# Designing a minibinder for an SGNH hydrolase domain

The target is an SGNH hydrolase domain-containing protein from the Pseudomonas fluorescens group.

Target sequence: MASLIGPDPSRCAPSREAQLKQIESRAKPGDVVFLASLRMPELTARPWREGESAIIDEALKELTDENMEAARTDAERLLQRLQAAQLNILIDAPKPVFKAAPNRCSDWFNHMNPVCKPGLTMERNQLERLRASQMQLLRQLETRYPALHTWDPLPLLCPGATCSAYEENAKPLFFDSNHLSGHGNRVLEPAFTAALLKIWEVPPVTE

Starting binder sequence: SRYGLSLYEEDGYLYIVLDELDDDGDVLKSRTYRVPDDTDDEPVVIDSDNVLIVYQNGFLFIVLRPPDN

Backbone model:
Amino acid sequence: MASLIGPDPSRCAPSREAQLKQIESRAKPGDVVFLASLRMPELTARPWREGESAIIDEALKELTDENMEAARTDAERLLQRLQAAQLNILIDAPKPVFKAAPNRCSDWFNHMNPVCKPGLTMERNQLERLRASQMQLLRQLETRYPALHTWDPLPLLCPGATCSAYEENAKPLFFDSNHLSGHGNRVLEPAFTAALLKIWEVPPVTE
Amino acid sequence: SRYGLSLYEEDGYLYIVLDELDDDGDVLKSRTYRVPDDTDDEPVVIDSDNVLIVYQNGFLFIVLRPPDN
């Protein structure tokens, strides 16, 4: 899905009216609407430039002007409607993005692609810089919309200074440059469950 | 522990994995849903015991329900 808060020029914002009507007719007060599609700007379509900072600076142009204001307006419209239906909202914070895609880099026609090997790692500080505007927007929205909750998977996916699209033992954490694999999702499951229980204020059953 | 939710894409398809977990975090039951590519006319709706999934045109909503007491 296109990012709730970021730009997605390939998917102009078509009406979500039919979907929201289904949610409004079927969901009950207190249910949580999980929006799992927030992402940092893609890096794989950027022109070659020297240094990571140049690639990051180009990507940030998608988030710094009218696109961020349009994303804010769209997010507020959605949040207002879901909150009016007495629903909670859970958004995950932007997950890591990489300069290459794990699934494409395993393809035989990418055997000489010079981006693949170094493109499967990113410095955590660069990812934090890349998402900073989105994180600020999320915090502002949380202040205005009590039903909105956010959950940050980045520290779990990237505990060290360098983030990798793969864990030790060659298990991919990411299917492509910005979507989690099945293993990546298992890493996040306990924290996701804890976030839900906190929203519902239901402590674990203890006996 | 109650639920784990996972999303992934494979071969152009979006998959949703819903895990029911015990108190130790082990998987009691796991279900995988494949979301169809594209349905422009009407949303795809999966309405089950613990989850409501509504998908259309690249917009995915996952609605999670509180556990029964």

All structures and outcomes here are model predictions, not experimental results.

## 1. R2E/L7I/E10K

On the binder's first strand, R2 grazes target T193, L7 makes a backbone hydrogen bond to target N185, and E10 has no steady partner. Should we worry that R2E/L7I/E10K might wreck binding?

No, predicted binding stays about level, and the starting design remains the parent sequence, the best so far. The pose shifts and none of the new residues holds a steady contact, suggesting that the old contacts are dispensable.

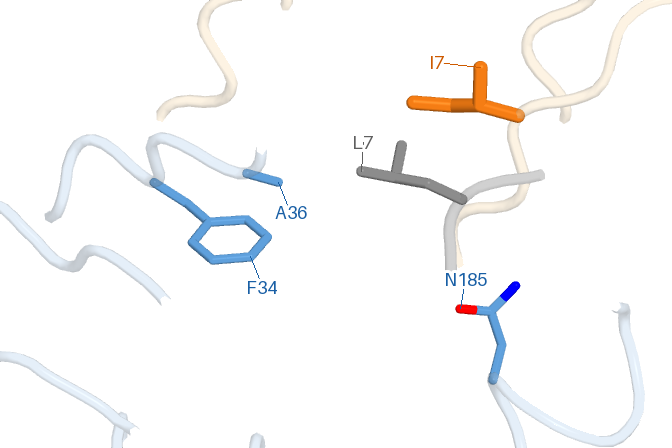
L7I near target F34, A36 and N185, with the old side chain gray, the new one orange and target residues blue. Only one of the repeated predictions is pictured each time, with dashes for its possible hydrogen bonds; the description keeps to bonds found in a majority of the models.

## 2. Q56M/R65Y

Binder Q56, on strand 5, rests against target Q19. Binder R65, in the tail, forms a salt bridge with target D31 and a hydrogen bond to target R26's backbone. Does Q56M/R65Y bind more tightly or more loosely than the parent sequence?

Neither: it is predicted to bind about as well, and is not kept. M56 touches target S15 and Q19, while Y65 lies against D31. The salt bridge appears nonessential, though new packing may compensate.

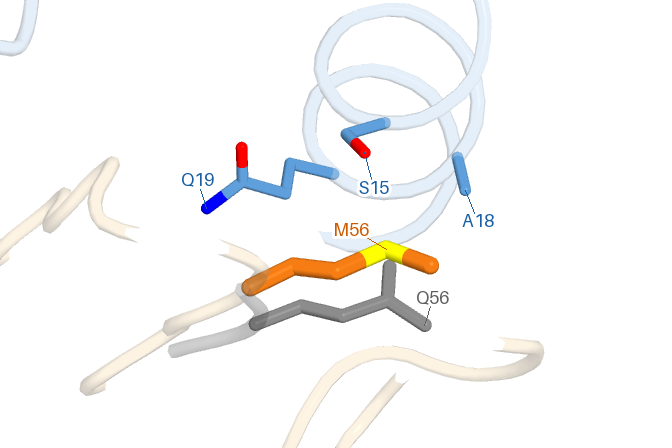
Q56M beside target S15, A18 and Q19.

## 3. Y55K/R65K

Binder Y55, on strand 5, only brushes target Q19, and R65 still bonds to target D31 and R26. What is the verdict on Y55K/R65K?

Beneficial, by prediction, and it becomes the parent sequence. K55 also just brushes Q19, K65 gives up both bonds, and binder R2 settles against target T193. These contacts do not explain the gain, and neither change is isolated.

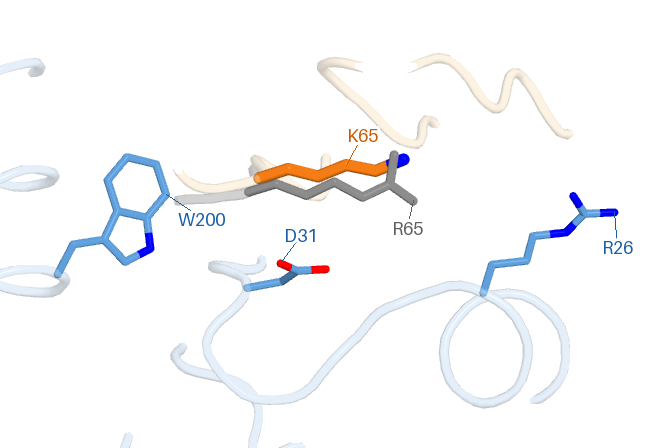
R65K with target R26, D31 and W200.

## 4. L52A/V63T

Binder L52, on strand 5, leans on target R26, and binder V63, on strand 6, meets target I23 and D31. True or false: L52A/V63T would outperform the parent sequence?

False: it is predicted to do far worse and is discarded. The model cannot place the binder confidently. Shrinking one side chain and making the other polar probably weakens the hydrophobic contact along this target helix.

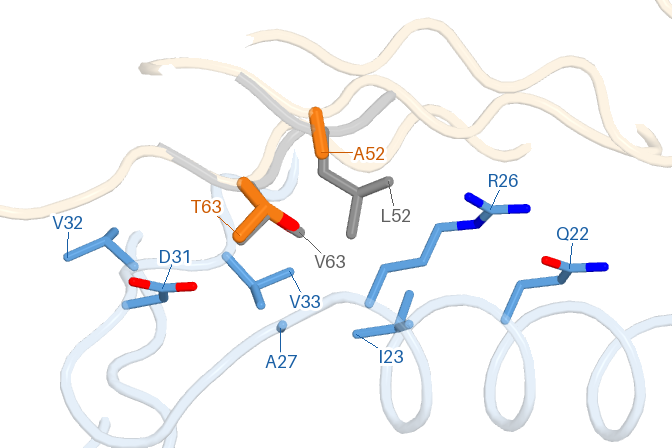
V63T and L52A near target I23, R26 and D31.

## 5. L64R/K65Y

Binder L64, on strand 6, pairs its backbone with target V32 and nestles against target F192, L196 and W200. Binder K65 skims target D31 and W200. How will L64R/K65Y affect complex formation?

It is predicted to be strongly disfavored, so the parent sequence stands. No reliable pose emerges. Since variant 2 tolerates Y65, the likelier cause is arginine's charge entering a hydrophobic patch.

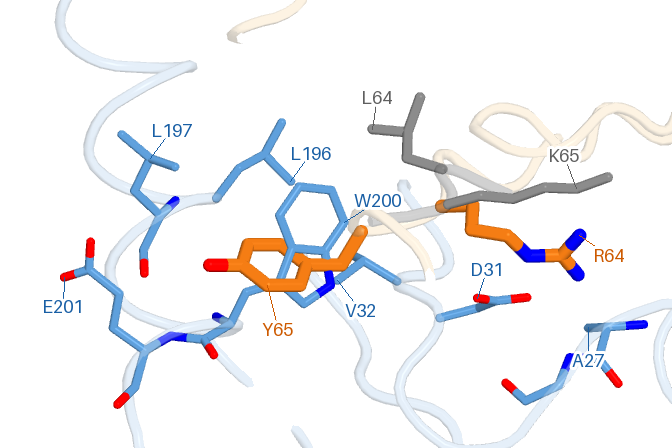
L64R and K65Y laid onto the earlier design's pose, near target D31, V32, L196 and W200.

## 6. Y3L/L7I/L21K

Binder Y3, on strand 1, has a backbone hydrogen bond to target T193 and touches target L196 and W200. Binder L7 grazes target N185, and binder L21, on strand 2, grazes target E189. Might Y3L/L7I/L21K spoil binding?

No, it is expected to enhance binding and becomes the parent sequence. L3 keeps T193 and L196, I7 remains peripheral, and K21 forms a salt bridge with E189. That bridge plausibly helps, since binder D19 puts a like charge near E189, but no variant tests it alone.

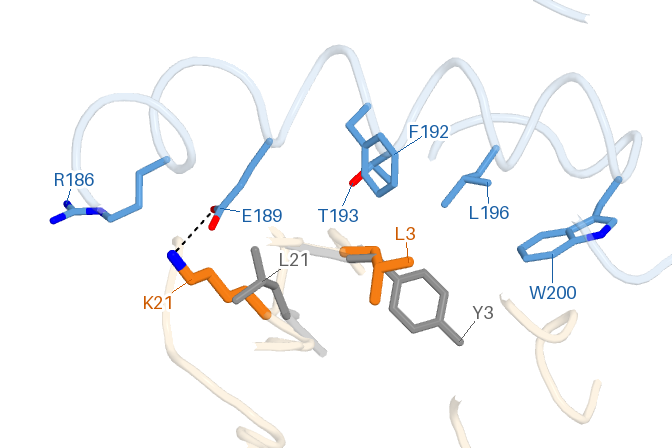
Y3L and L21K near target E189, T193, L196 and W200.

## 7. E9R/K65R

Binder E9, on strand 1, makes slight contact with target F175, as binder K65 does with target D31 and W200. Is binding tighter or looser with E9R/K65R?

Looser, the model predicts, and the variant is dropped. R9 hydrogen-bonds to target H179 and R65 regains its bonds to target D31 and R26, but contacts with target A18, Q19 and I23 are lost. The new bonds may come at the cost of fit along that helix.

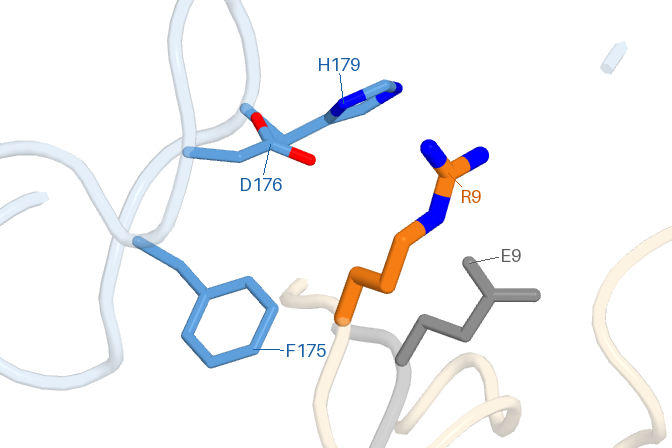
E9R beside target F175, D176 and H179.

## 8. F59L/P66G

Binder F59, on strand 6, lies against target R16 and makes a backbone hydrogen bond to target Q19. In the tail, binder P66 touches target D31 and W200. How should we judge F59L/P66G?

Detrimental, as modelled, so it is set aside. L59 retains both partners and adds target C12. G66 makes a backbone hydrogen bond to D31 but loses proline's packing, and a floppier tail may contribute to the decline.

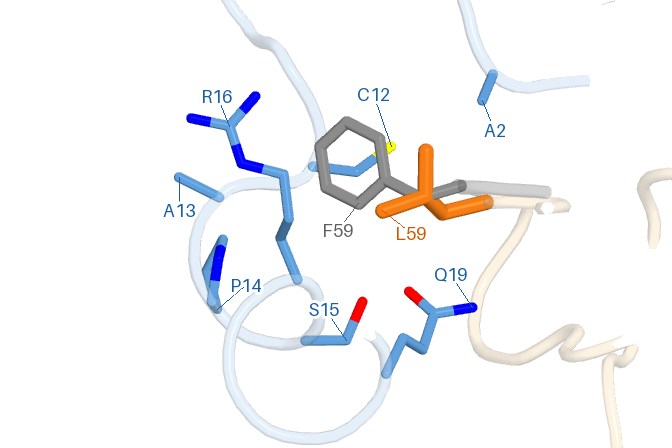
F59L among target C12, R16 and Q19.

## 9. L3I/N57I

Binder L3 contacts target T193 and L196, while binder N57, in a loop, touches target P14. Is it true that L3I/N57I would beat the parent sequence?

No, a tie is predicted, and the parent sequence stays. I3 keeps the same partners, and I57 touches target R11 instead. Position 3 seems to accept either aliphatic shape, perhaps because its hydrogen bond uses the backbone.

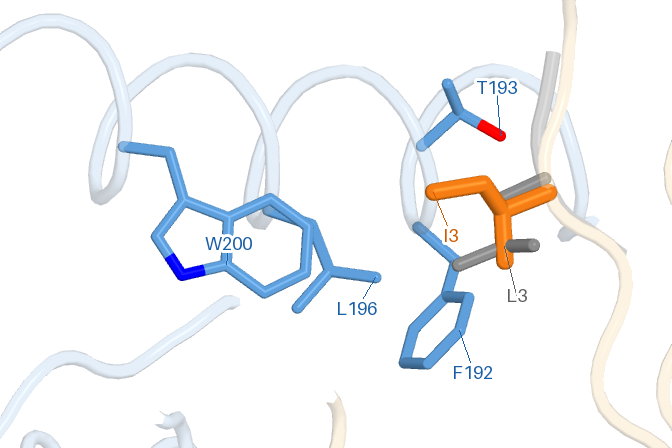
L3I near target F192, T193, L196 and W200.

## 10. S6F/F59N

Binder S6, on strand 1, sits against target N185, and binder F59 contacts target R16 and Q19. What will S6F/F59N do to complex formation?

The prediction is unfavorable, and neither change is kept. F6 reaches target N185 and R186. N59 stays against R16 and hydrogen-bonds to target S15's backbone, but loses the bond to Q19. Packing against target A18 and I23 also diminishes, possibly outweighing the gains.

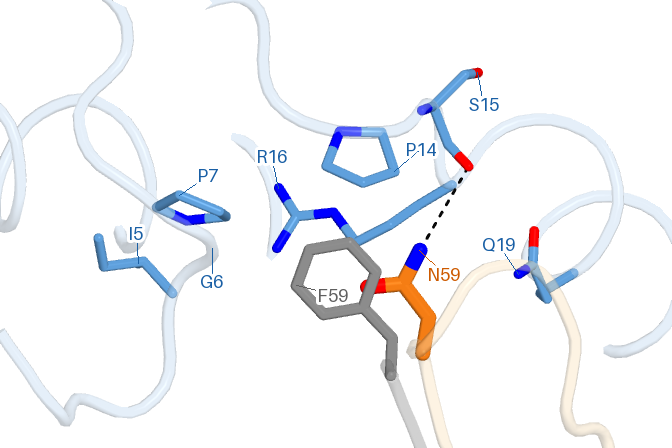
F59N near target S15, R16 and Q19.

## 11. I7T/F61T

Binder I7 lightly touches target F34, A36, L180 and N185. Binder F61, on strand 6, is surrounded by target R16, Q19, L20, I23, L35 and L78. Is I7T/F61T cause for concern?

Yes, binding is predicted to worsen greatly, and the variant is rejected. T7 only grazes N185, while T61 keeps I23 and bonds to target M1's backbone. Position 7 varies elsewhere without such damage, so the likely cause is a small polar residue failing to fill F61's largely hydrophobic pocket.

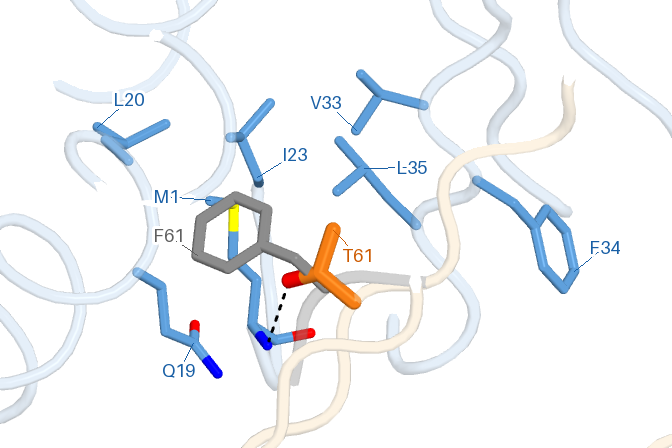
F61T with target M1, Q19, L20, I23 and L35.

## 12. R2N/G4E

On strand 1, binder R2 skims target T193 and binder G4 skims target E189. Does R2N/G4E tighten or loosen binding?

It loosens predicted binding, leaving the parent sequence in place. N2 hardly reaches target L197, and E4 presses against E189 and T193. Repulsion between the glutamates is a reasonable explanation, especially as variant 1 tolerates replacing R2.

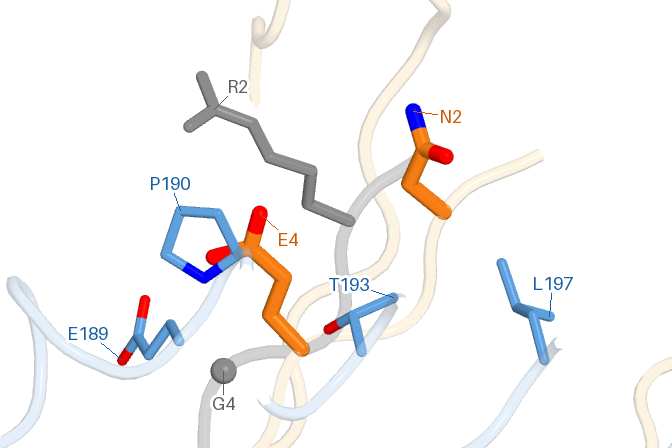
G4E and R2N near target E189, T193 and L197.

## 13. Y8W/D49P/I62V

Binder Y8, on strand 1, brushes target L180, and binder D49, in a loop, has no steady partner. Binder I62, on strand 6, meets target F34 through both backbone and side chain. What is the verdict on Y8W/D49P/I62V?

The computed effect is detrimental, and the variant is dropped. W8 gains target G182 and N185, while P49 stays unengaged. V62 keeps the backbone pairing, but both it and binder L5 lose their packing against F34. Exposing that ring may hurt, though the changes cannot be separated.

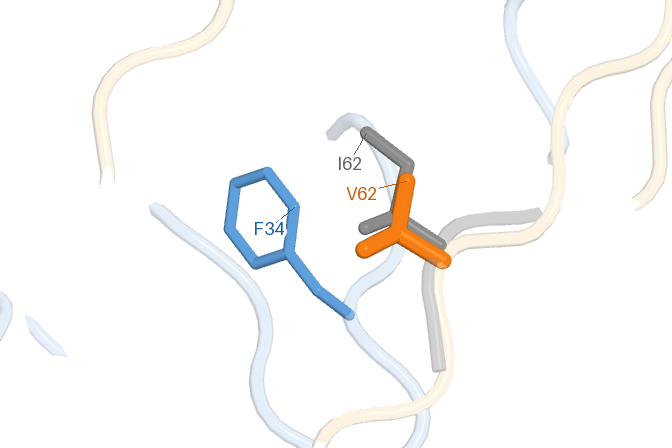
I62V beside target F34.

## 14. I7R/F59I

Binder I7 sits loosely near target F34 and N185, and binder F59 contacts target R16 and Q19. True or false: I7R/F59I would outdo the parent sequence?

False: they are predicted to tie, so nothing is carried forward. R7 grazes target M1 and N185. I59 keeps the Q19 bond and packs against Q19 and target A2, suggesting that position 59 does not require a ring.

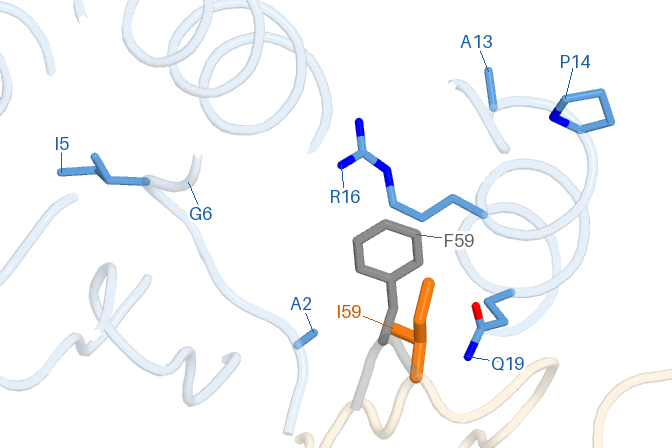
F59I near target A2, R16 and Q19.

## 15. P43V/F59E

Binder P43, in a loop, touches target A18, and binder F59 lies against target R16 while bonding to target Q19. How does P43V/F59E affect complex formation?

Complex formation is predicted to be favored, and this becomes the parent sequence. V43 keeps A18, while E59 keeps the Q19 bond and forms a salt bridge with R16. Charge pairing may supply what leucine, asparagine and isoleucine cannot, although P43V could share the credit.

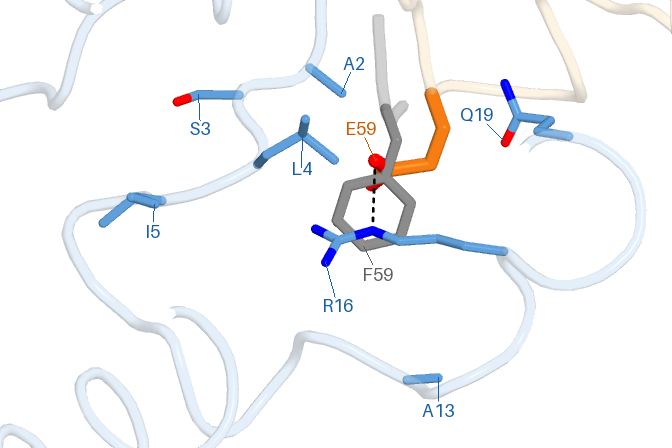
F59E near target R16 and Q19.

## What the predictions favor

Variant 15 is the best overall, carrying Y3L/L7I/L21K/P43V/Y55K/F59E/R65K. It is predicted to bind far better than the starting design, with a confidently modelled interface.

Final binder sequence: SRLGLSIYEEDGYLYIVLDEKDDDGDVLKSRTYRVPDDTDDEVVVIDSDNVLIVKQNGELFIVLKPPDN

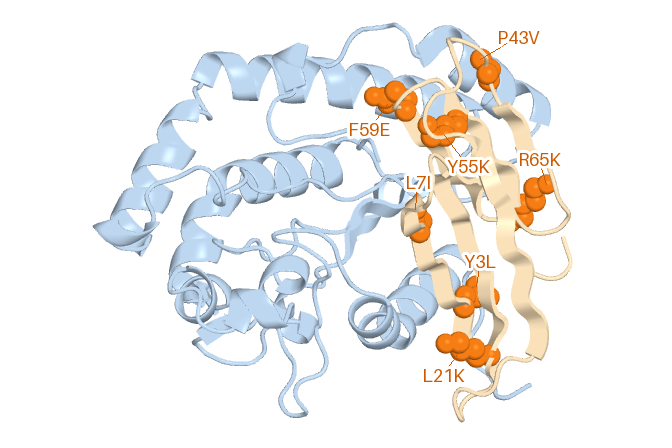
The final complex, with the target pale blue, the binder pale orange and side chains that differ from the start as orange spheres.

The predictions favor a binder whose strand 6 pairs with target V32 and F34 through the backbone at positions 64 and 62. Around that pairing, they favor hydrophobic side chains: a large ring at binder 61 for target L20, I23 and L35, leucine at 64 for target L196 and W200, and L52 and V63 along the helix bearing target I23 and R26. Binder L5 near target F34 and P66 against target W200 also appear worth keeping.

At the edges, the best design matches charges, with binder K21 facing target E189, binder E59 facing target R16 and binder D47 facing target R26. Binder positions 3 and 7 allow some variety, and a salt bridge from 65 to target D31 seems unnecessary.

The predictions discourage small or polar replacements in the hydrophobic center, a charge at binder 64, and an acid at binder 4 beside target E189. Because every variant combines changes, these preferences for individual positions remain inferences.